Nanobody design against a Campylobacter BspA family protein

Binding a surface made mostly of loops means satisfying several kinds of chemistry at once. This site, on a BspA family leucine-rich repeat surface protein from Campylobacter, mixed aromatic rings and polar backbone groups with charged side chains, including lysines on a neighbouring helical stretch. A binder had to cover the nonpolar parts without leaving buried polar groups unpaired. Nothing was tested at the bench, so the structures and all effects on binding were computed.

The target sequence, possibly one domain of the protein, was: MKKYLANTKEELKALVKDQSIYLGDIDTSKITDMSYLFLYSKRKDFSGIETWDVSNVETMEAMFARCYSFNQDISGWDVRNIKNMNSLFSGCYAFNQDISGWNTSSVENMA

The starting nanobody was: QVQLVESGGGLVQAGGSLRLSCAASGSLRNILIMGWYRQAPGKERELVAAILSSGDEDYADSVKGRFTISRDNAKNTVYLQMNSLKPEDTAVYYCNFLDILSPGIFGRDEDYWGKGTPVTVSS

This is the structural model for those sequences.
Amino acid sequence: MKKYLANTKEELKALVKDQSIYLGDIDTSKITDMSYLFLYSKRKDFSGIETWDVSNVETMEAMFARCYSFNQDISGWDVRNIKNMNSLFSGCYAFNQDISGWNTSSVENMA
Amino acid sequence: QVQLVESGGGLVQAGGSLRLSCAASGSLRNILIMGWYRQAPGKERELVAAILSSGDEDYADSVKGRFTISRDNAKNTVYLQMNSLKPEDTAVYYCNFLDILSPGIFGRDEDYWGKGTPVTVSS
């Protein structure tokens, strides 16, 4: 059972800003919008984020933009409902995970 | 090359208002975010307000209800209306644009920052 339930994007933003909170303790199952959530984040340790339930998320636009050291294995995320992934890893120069298994059939503006 | 030009800062009494503006010169392709950050002496730079290309707005908790971000897309200009100013709002305010140069999950982008405009709120 996770320690924190984020009911809104604002609550989720507050939880991830607090670097004393382990990301794996956050229940994200109610969140539909994760756009720019870690934009310009100075966080170096994203451990636990792989356990997030993102199955109801509809947008991750720029979620990790400008996270230069981001390289967490998120290949297990259920991304089937995401419609917008633009700039998801923009500026993630260290990112080297295999996301080829993601179901991106709902993405609308992949251009 | 893109340059951001801030204006509107200065000295104001507590309870007063200021309006910051920031205009981009040069060629921008697809602006994803326009934002305002601030840095007080001895503090880290922090987000004040941002507006996404979608129109969604994001505010720091400390400024909600007092500050309003807005934009004029035709002029590539972002504004920050700061009402009910407090001494705690004293900082250098920086504007920031994030421009998407190519689309896609791994799209190239470029961030631009202004040189900063000082705001001092006296008690």
């Amino acid at each position: 059972m996770k320690k924190y339930l984020a009911n809104t994007k604002e609550e989720l933003k507050a939880l991830v800003k607090d670097q004393s909170i382990y990301l794996g303790d956050i229940d994200t199952s109610k969140i539909t919008d994760m756009s720019y959530l870690f934009l310009y984040s100075k966080r170096k340790d994203f451990s636990g984020i792989e356990t997030w339930d993102v199955s109801n998320v509809e947008t991750m636009e720029a979620m990790f933009a400008r996270c230069y050291s981001f390289n967490q294995d998120i290949s297990g995320w259920d991304v089937r409902n995401i419609k917008n992934m633009n700039s998801l890893f923009s500026g993630c120069y260290a990112f080297n995970q295999d996301i080829s298994g993601w179901n991106t059939s709902s993405v609308e503006n992949m251009a | 090359q893109v340059q951001l030009v801030e204006s509107g800062g200065g000295l104001v009494q507590a309870g007063g208002s200021l309006r910051l503006s920031c205009a981009a010169s040069g060629s921008l392709r697809n602006i994803l975010i326009m934002g305002w950050y601030r840095q007080a002496p001895g503090k880290e730079r922090e987000l004040v307000a941002a507006i996404l290309s979608s129109g969604d707005e994001d505010y720091a908790d400390s400024v909600k209800g007092r500050f309003t971000i807005s934009r004029d897309n035709a002029k590539n200009t972002v504004y920050l209306q700061m009402n009910s100013l407090k001494p705690e709002d004293t900082a250098v305010y920086y504007c920031n644009f994030l421009d998407i140069l190519s689309p896609g999950i791994f799209g190239r982008d470029e961030d631009y920052w202004g040189k900063g405009t000082p705001v001092t709120v006296s008690s």

Residues are numbered sequentially along each chain, without an antibody numbering scheme. All mutations were in the binder, and each variant was made from, and compared with, the current lead, initially the starting design.

The first variant, D58E in CDR2, was predicted to be neutral. Asp58 had rested against target Lys13 and formed a salt bridge with it. The longer glutamate kept the bridge, suggesting that either acid could serve. The lead was unchanged.

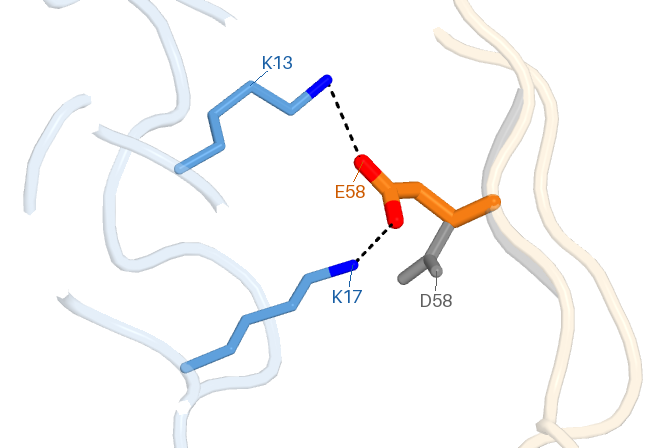
D58E near target Lys13 and Lys17, with the old binder laid onto the new pose; the old side chain is gray, the new one orange and the target's residues blue. Dashes in these pictures mark polar contacts in a single prediction; the text counts only contacts that most of the models share.

Combining L52M and D58K in CDR2 with P103L and D109A in CDR3 gave a predicted loss. Met52 still lay against target Tyr36, but Leu103 only grazed target Ala111, where proline had packed. Lys58 gave up the salt bridge to target Lys13, and Ala109 lost both a bridge to target Arg66 and a hydrogen bond to Ser90. Removing these acids plausibly hurt, though no mutation was isolated.

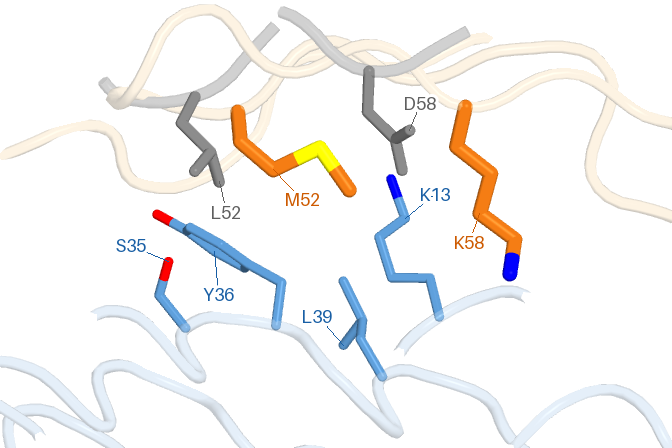
L52M and D58K beside target Lys13, Tyr36 and Leu39.

A variant with L32F in CDR1 and P103I, F106Y and D109E in CDR3 ranked worse. In the lead, Leu32 had touched target Glu61, and Phe106 had nestled against target Phe89 and Phe95. The variant could not be placed reliably on the target, so its contacts offered no explanation.

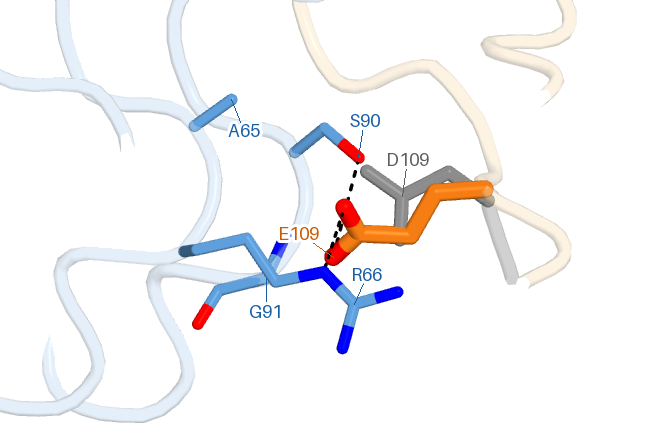
D109E near target Arg66 and Ser90.

Together, L52W, D56N, P103Y and I105H were predicted to be strongly deleterious. Ile105 had lain among target Met85, Leu88, Phe89 and Met110, with its backbone hydrogen-bonded to Leu88 and Phe89. A polar histidine might have suited those greasy surroundings poorly, but the binding geometry was uncertain, and the other mutations could equally have been responsible.

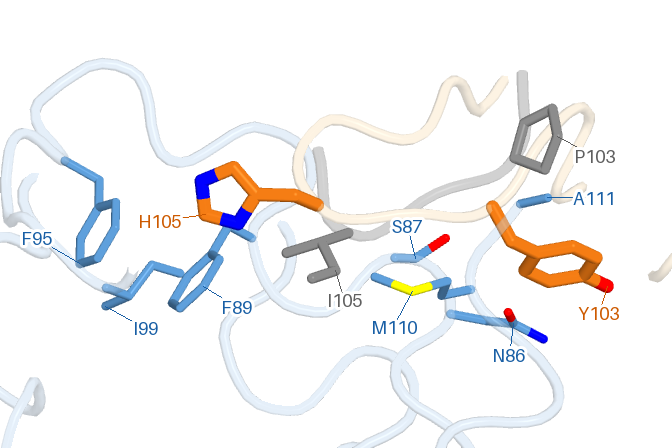
I105H and P103Y near target Asn86, Phe89, Met110 and Ala111.

D111E, in CDR3, was predicted to be beneficial and became the current lead. Like the aspartate, Glu111 lay against target Tyr40 and Arg66 and formed a salt bridge with the arginine, although a hydrogen bond to Tyr40 was absent in this model. No new contact explained the gain; perhaps the extra methylene let the carboxylate reach Arg66 more comfortably.

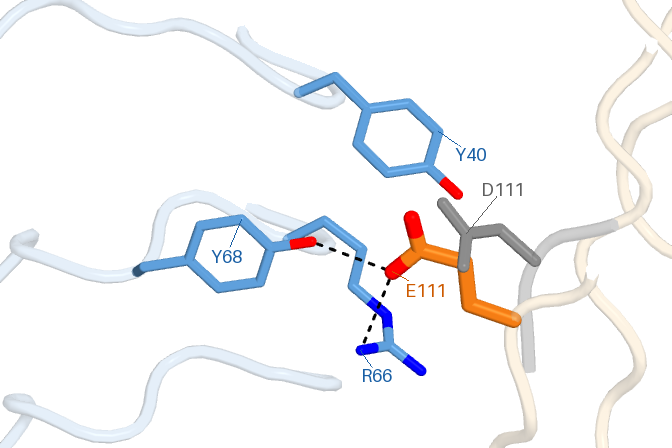
D111E beside target Tyr40, Arg66 and Tyr68.

The CDR1 mutation I33Y also gave a better predicted binder and was carried forward. Ile33 had touched target Leu39, whereas Tyr33 covered both Leu39 and Tyr40. The broad ring probably buried more of this nonpolar patch.

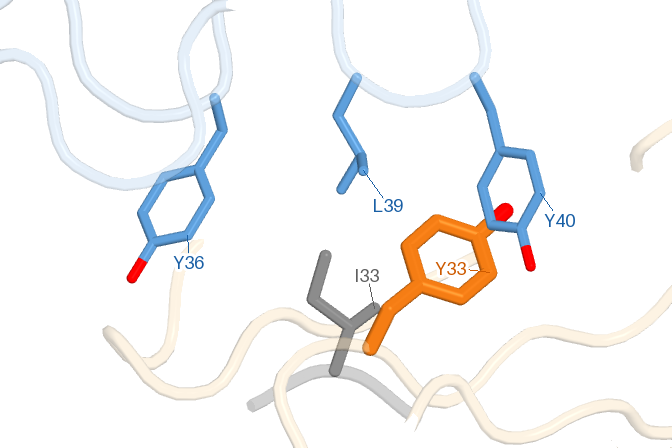
I33Y with target Tyr36, Leu39 and Tyr40.

With L98G, G104P and E111R, all in CDR3, the design ranked far worse. In the lead, Leu98 and Glu111 had both contacted target Tyr40 and Arg66, with Glu111 now hydrogen-bonded to the tyrosine. The backbone of Gly104 had bonded to target Asn86 and Ser87. No dependable pose emerged, but each change was chemically suspect: glycine removed a packing side chain, proline removed a backbone NH, and arginine put a positive charge where an acid had faced Arg66.

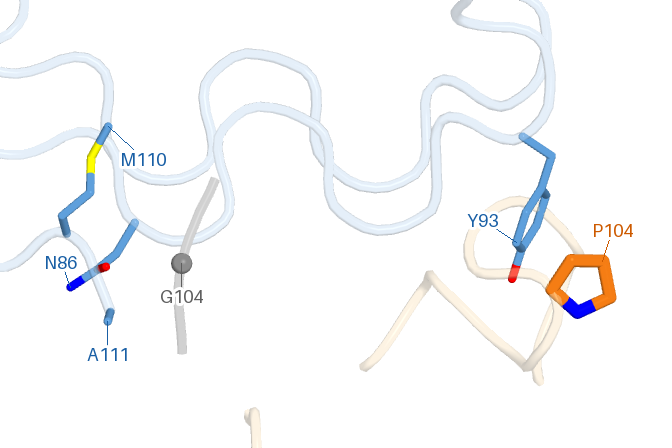
G104P near target Asn86, Met110 and Ala111, with the variant laid onto the earlier design's pose.

The CDR3 combination N96W, P103Y and G107S was predicted to be harmful. Trp96 traded a hydrogen bond to target Tyr40 for packing against it, and Tyr103 contacted target Ala111 as proline had. Ser107 kept the backbone bond to target Ser90 and added a hydrogen bond to Ser87, while binder Leu32 lost contact with target Ala62. These mixed changes did not identify a cause.

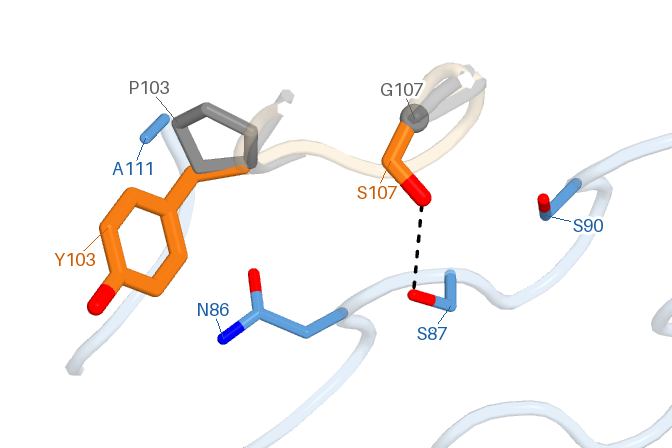
G107S and P103Y near target Ser87, Ser90 and Ala111.

Next, S54D in CDR2 with I105P, G107A and E110Y in CDR3 produced a predicted gain, and all four entered the lead. Asp54 packed against target Tyr36, which serine had only brushed, and binder Asp56 gained a salt bridge to target Lys13 while also nearing the like-charged Glu10. Pro105 lost much of the isoleucine's packing but retained target Met110 and the backbone bonds to Leu88 and Phe89. Ala107 added contact with target Ser87 while still bonding to Ser90, and Tyr110, like the glutamate before it, hardly reached target Arg66. Proline and alanine may have stiffened the loop in a suitable shape, but the credit belonged to the group.

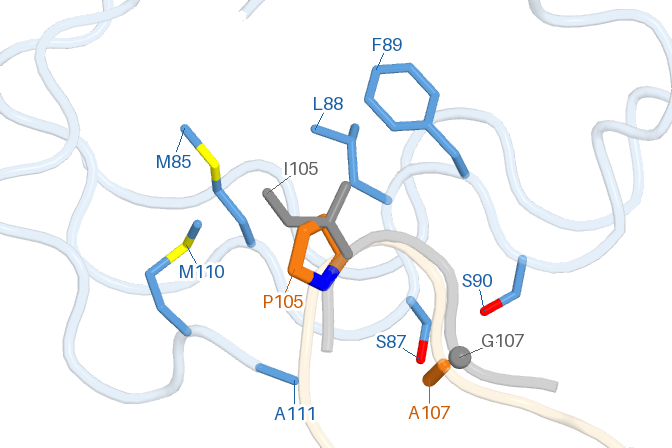
I105P and G107A among target Ser87, Leu88, Phe89, Ser90 and Met110.

G104R alone was predicted to be very harmful. Arg104 kept the backbone bond to target Ser87 and reached Ala111, but lost glycine's hydrogen bond to Asn86. Glycine can adopt backbone angles that other residues find costly, and the loop may have needed that freedom here.

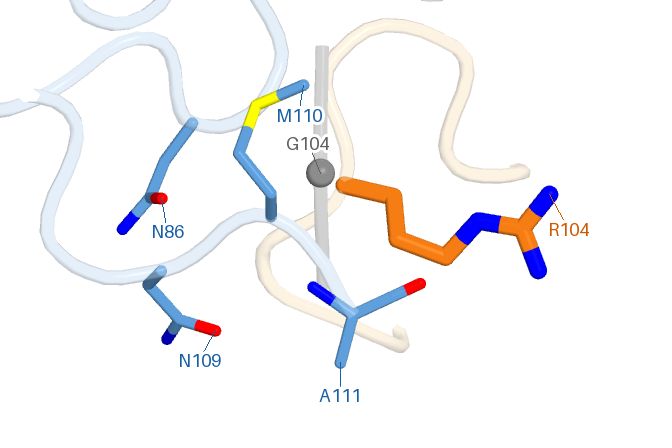
G104R near target Asn86, Asn109 and Ala111.

L32P in CDR1 made a much poorer predicted binder. Leu32 had been seated against target Tyr36 and Ala62, whereas proline only skimmed Tyr36 and Glu61. Binder Asp54 also lost its packing with target Tyr36, as did binder Leu98 with target Tyr40. The short, rigid ring seemed to disturb the fit well beyond its own position, despite some new CDR3 contacts.

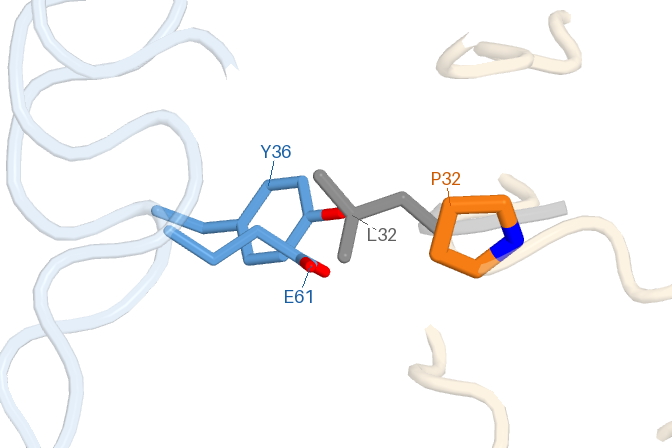
L32P beside target Tyr36 and Glu61, with the old binder laid onto the new pose.

A large predicted loss followed I100K in CDR3. Ile100 had made only glancing contact with target Ser87. Lys100 formed a salt bridge with target Glu61, but binder Leu32 no longer packed against the adjacent target Ala62. The new ion pair may not have repaid the cost of stripping water from its charges and accommodating a long side chain.

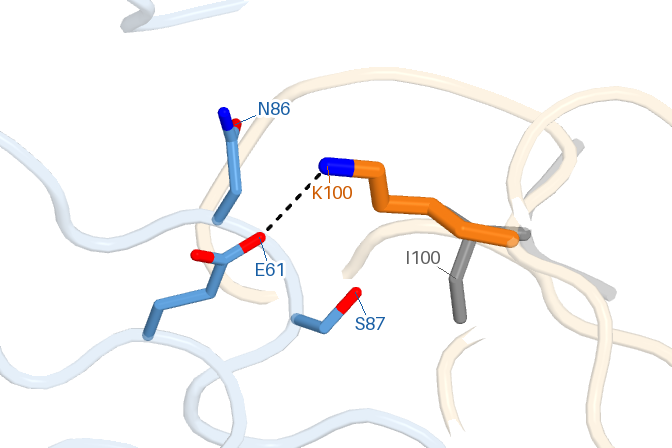
I100K near target Glu61, Asn86 and Ser87.

The variant carrying L52V, D54K, D58Y and D109N ranked worse. Val52 stayed against target Tyr36. Lys54 gained a salt bridge to target Asp33 and a hydrogen bond to Ser35, but sat near the positive Lys9. Tyr58 packed against target Lys13, abandoning the bridge Asp58 had by then formed with Lys17, and Asn109 replaced the bridge to target Arg66 with hydrogen bonds to Arg66 and Ser90. Taking acids away from a basic surface was a plausible shared cause.

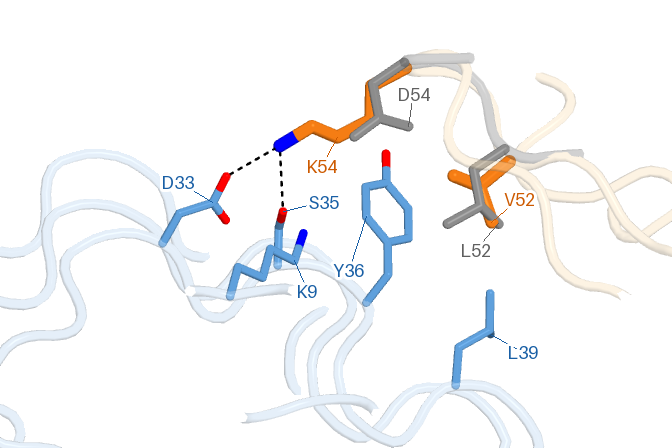
D54K and L52V near target Lys9, Asp33, Ser35 and Tyr36.

On its own, F106A was predicted to be highly deleterious. The phenylalanine ring had fitted against target Phe89 and Phe95, while alanine made just a faint contact with Ser90. Losing that aromatic packing most likely removed a main anchor of CDR3.

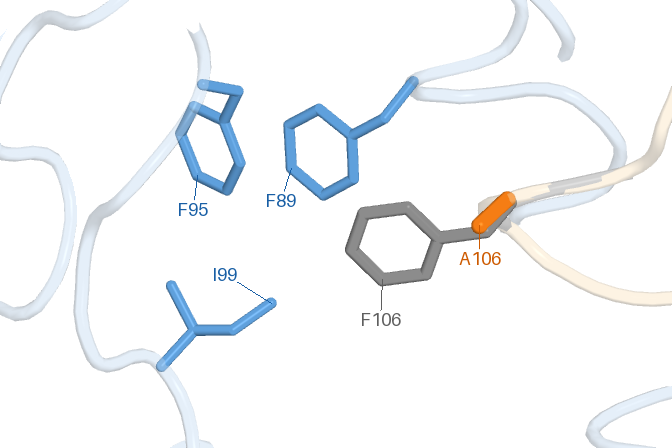
F106A facing target Phe89, Phe95 and Ile99.

I100L, together with the reversions P105I and E111D, gave a poorer predicted binder. Leu100 reached target Asn86, Ile105 touched target Met85 instead of Met110, and Asp111 kept the glutamate's contacts. CDR1 also shifted, with Leu32 losing its packing against target Tyr36 and Ala62, and Tyr33 moving from target Tyr40 to Tyr36. The result agreed with the earlier preference for Glu111, but could not be assigned to it alone.

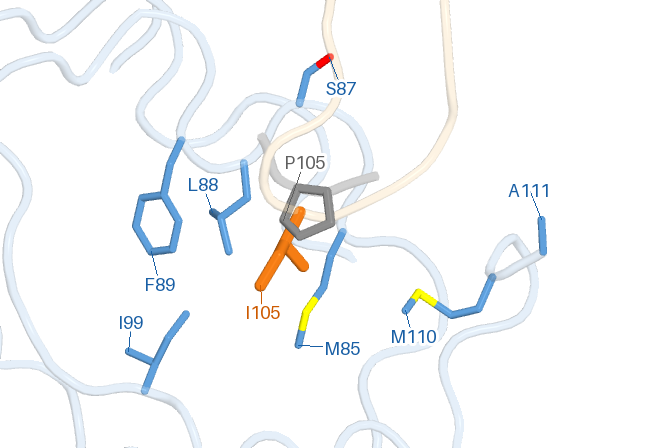
P105I among target Met85, Leu88, Phe89 and Met110.

G104H ranked far worse. Histidine, like arginine, preserved the backbone bond to target Ser87 and lost the one to Asn86. The same failure with such different side chains suggested that the position needed glycine's small size or flexibility.

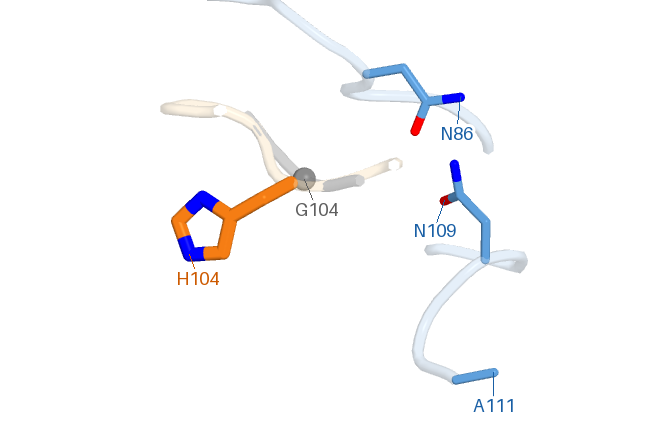
G104H near target Asn86, Asn109 and Ala111.

The combination of S53G, D56S and I100A was predicted to be helpful and became the lead. Gly53 gave up a hydrogen bond to target Tyr36, and Ala100 remained scarcely in contact with target Ser87. Ser56 exchanged the salt bridge to target Lys13 for a hydrogen bond and removed the like-charge encounter with Glu10. Elsewhere, binder Asn30 bonded to target Glu61, Leu52 reached target Leu39, and Asp54 paired with target Lys9. Smaller side chains and less repulsion may have let the loops settle, though their separate effects were unknown.

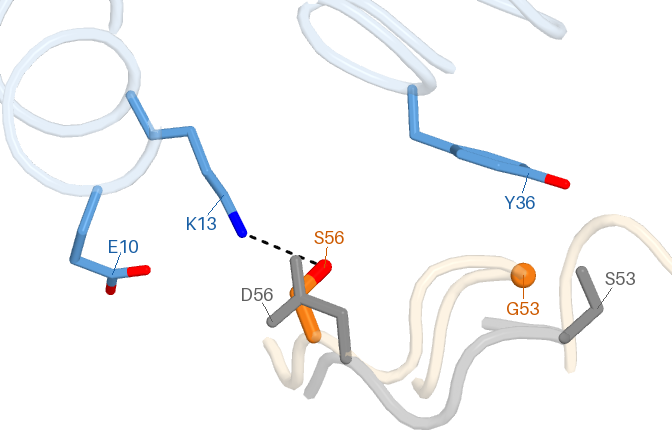
D56S and S53G near target Glu10, Lys13 and Tyr36.

That variant was the best overall, ranking far better than the start, with a confidently predicted interface. It carried I33Y, S53G, S54D, D56S, I100A, I105P, G107A, E110Y and D111E.

Its sequence was: QVQLVESGGGLVQAGGSLRLSCAASGSLRNILYMGWYRQAPGKERELVAAILGDGSEDYADSVKGRFTISRDNAKNTVYLQMNSLKPEDTAVYYCNFLDALSPGPFARDYEYWGKGTPVTVSS

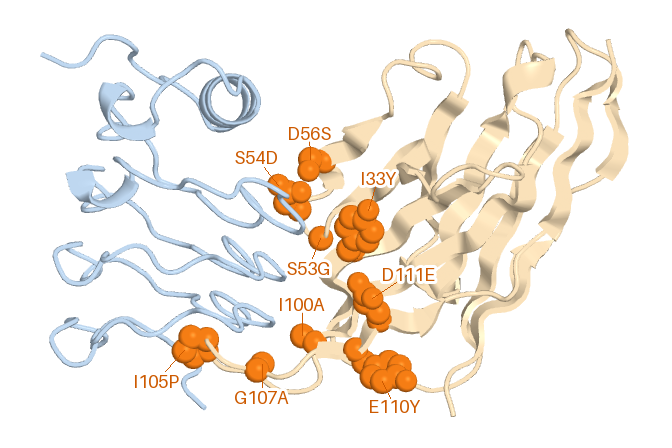
The whole final complex, with the target pale blue, the binder pale orange and side chains that differ from the start as orange spheres.

For this target, the predictions favored a CDR3 whose backbone at positions 104, 105 and 107 hydrogen-bonded along target Asn86 to Ser90, with glycine at 104 and the Phe106 ring against target Phe89, Phe95 and Ile99. They favored nonpolar cover for the patch around target Tyr36, Leu39 and Tyr40, supplied by Leu32, Tyr33, Leu52 and Leu98. Acids suited the basic residues: Glu111 and Asp109 faced target Arg66, while Asp54 and Asp58 faced target Lys9 and Lys17. Support for Pro105, Ala107, Ser56, Ala100 and those aspartates came mainly from combined mutations and was less certain.

The clearest things to avoid, according to the predictions, were a bulky residue at 104, loss of the ring at 106, proline at 32 and lysine at 100, even when the change brought a new contact or salt bridge.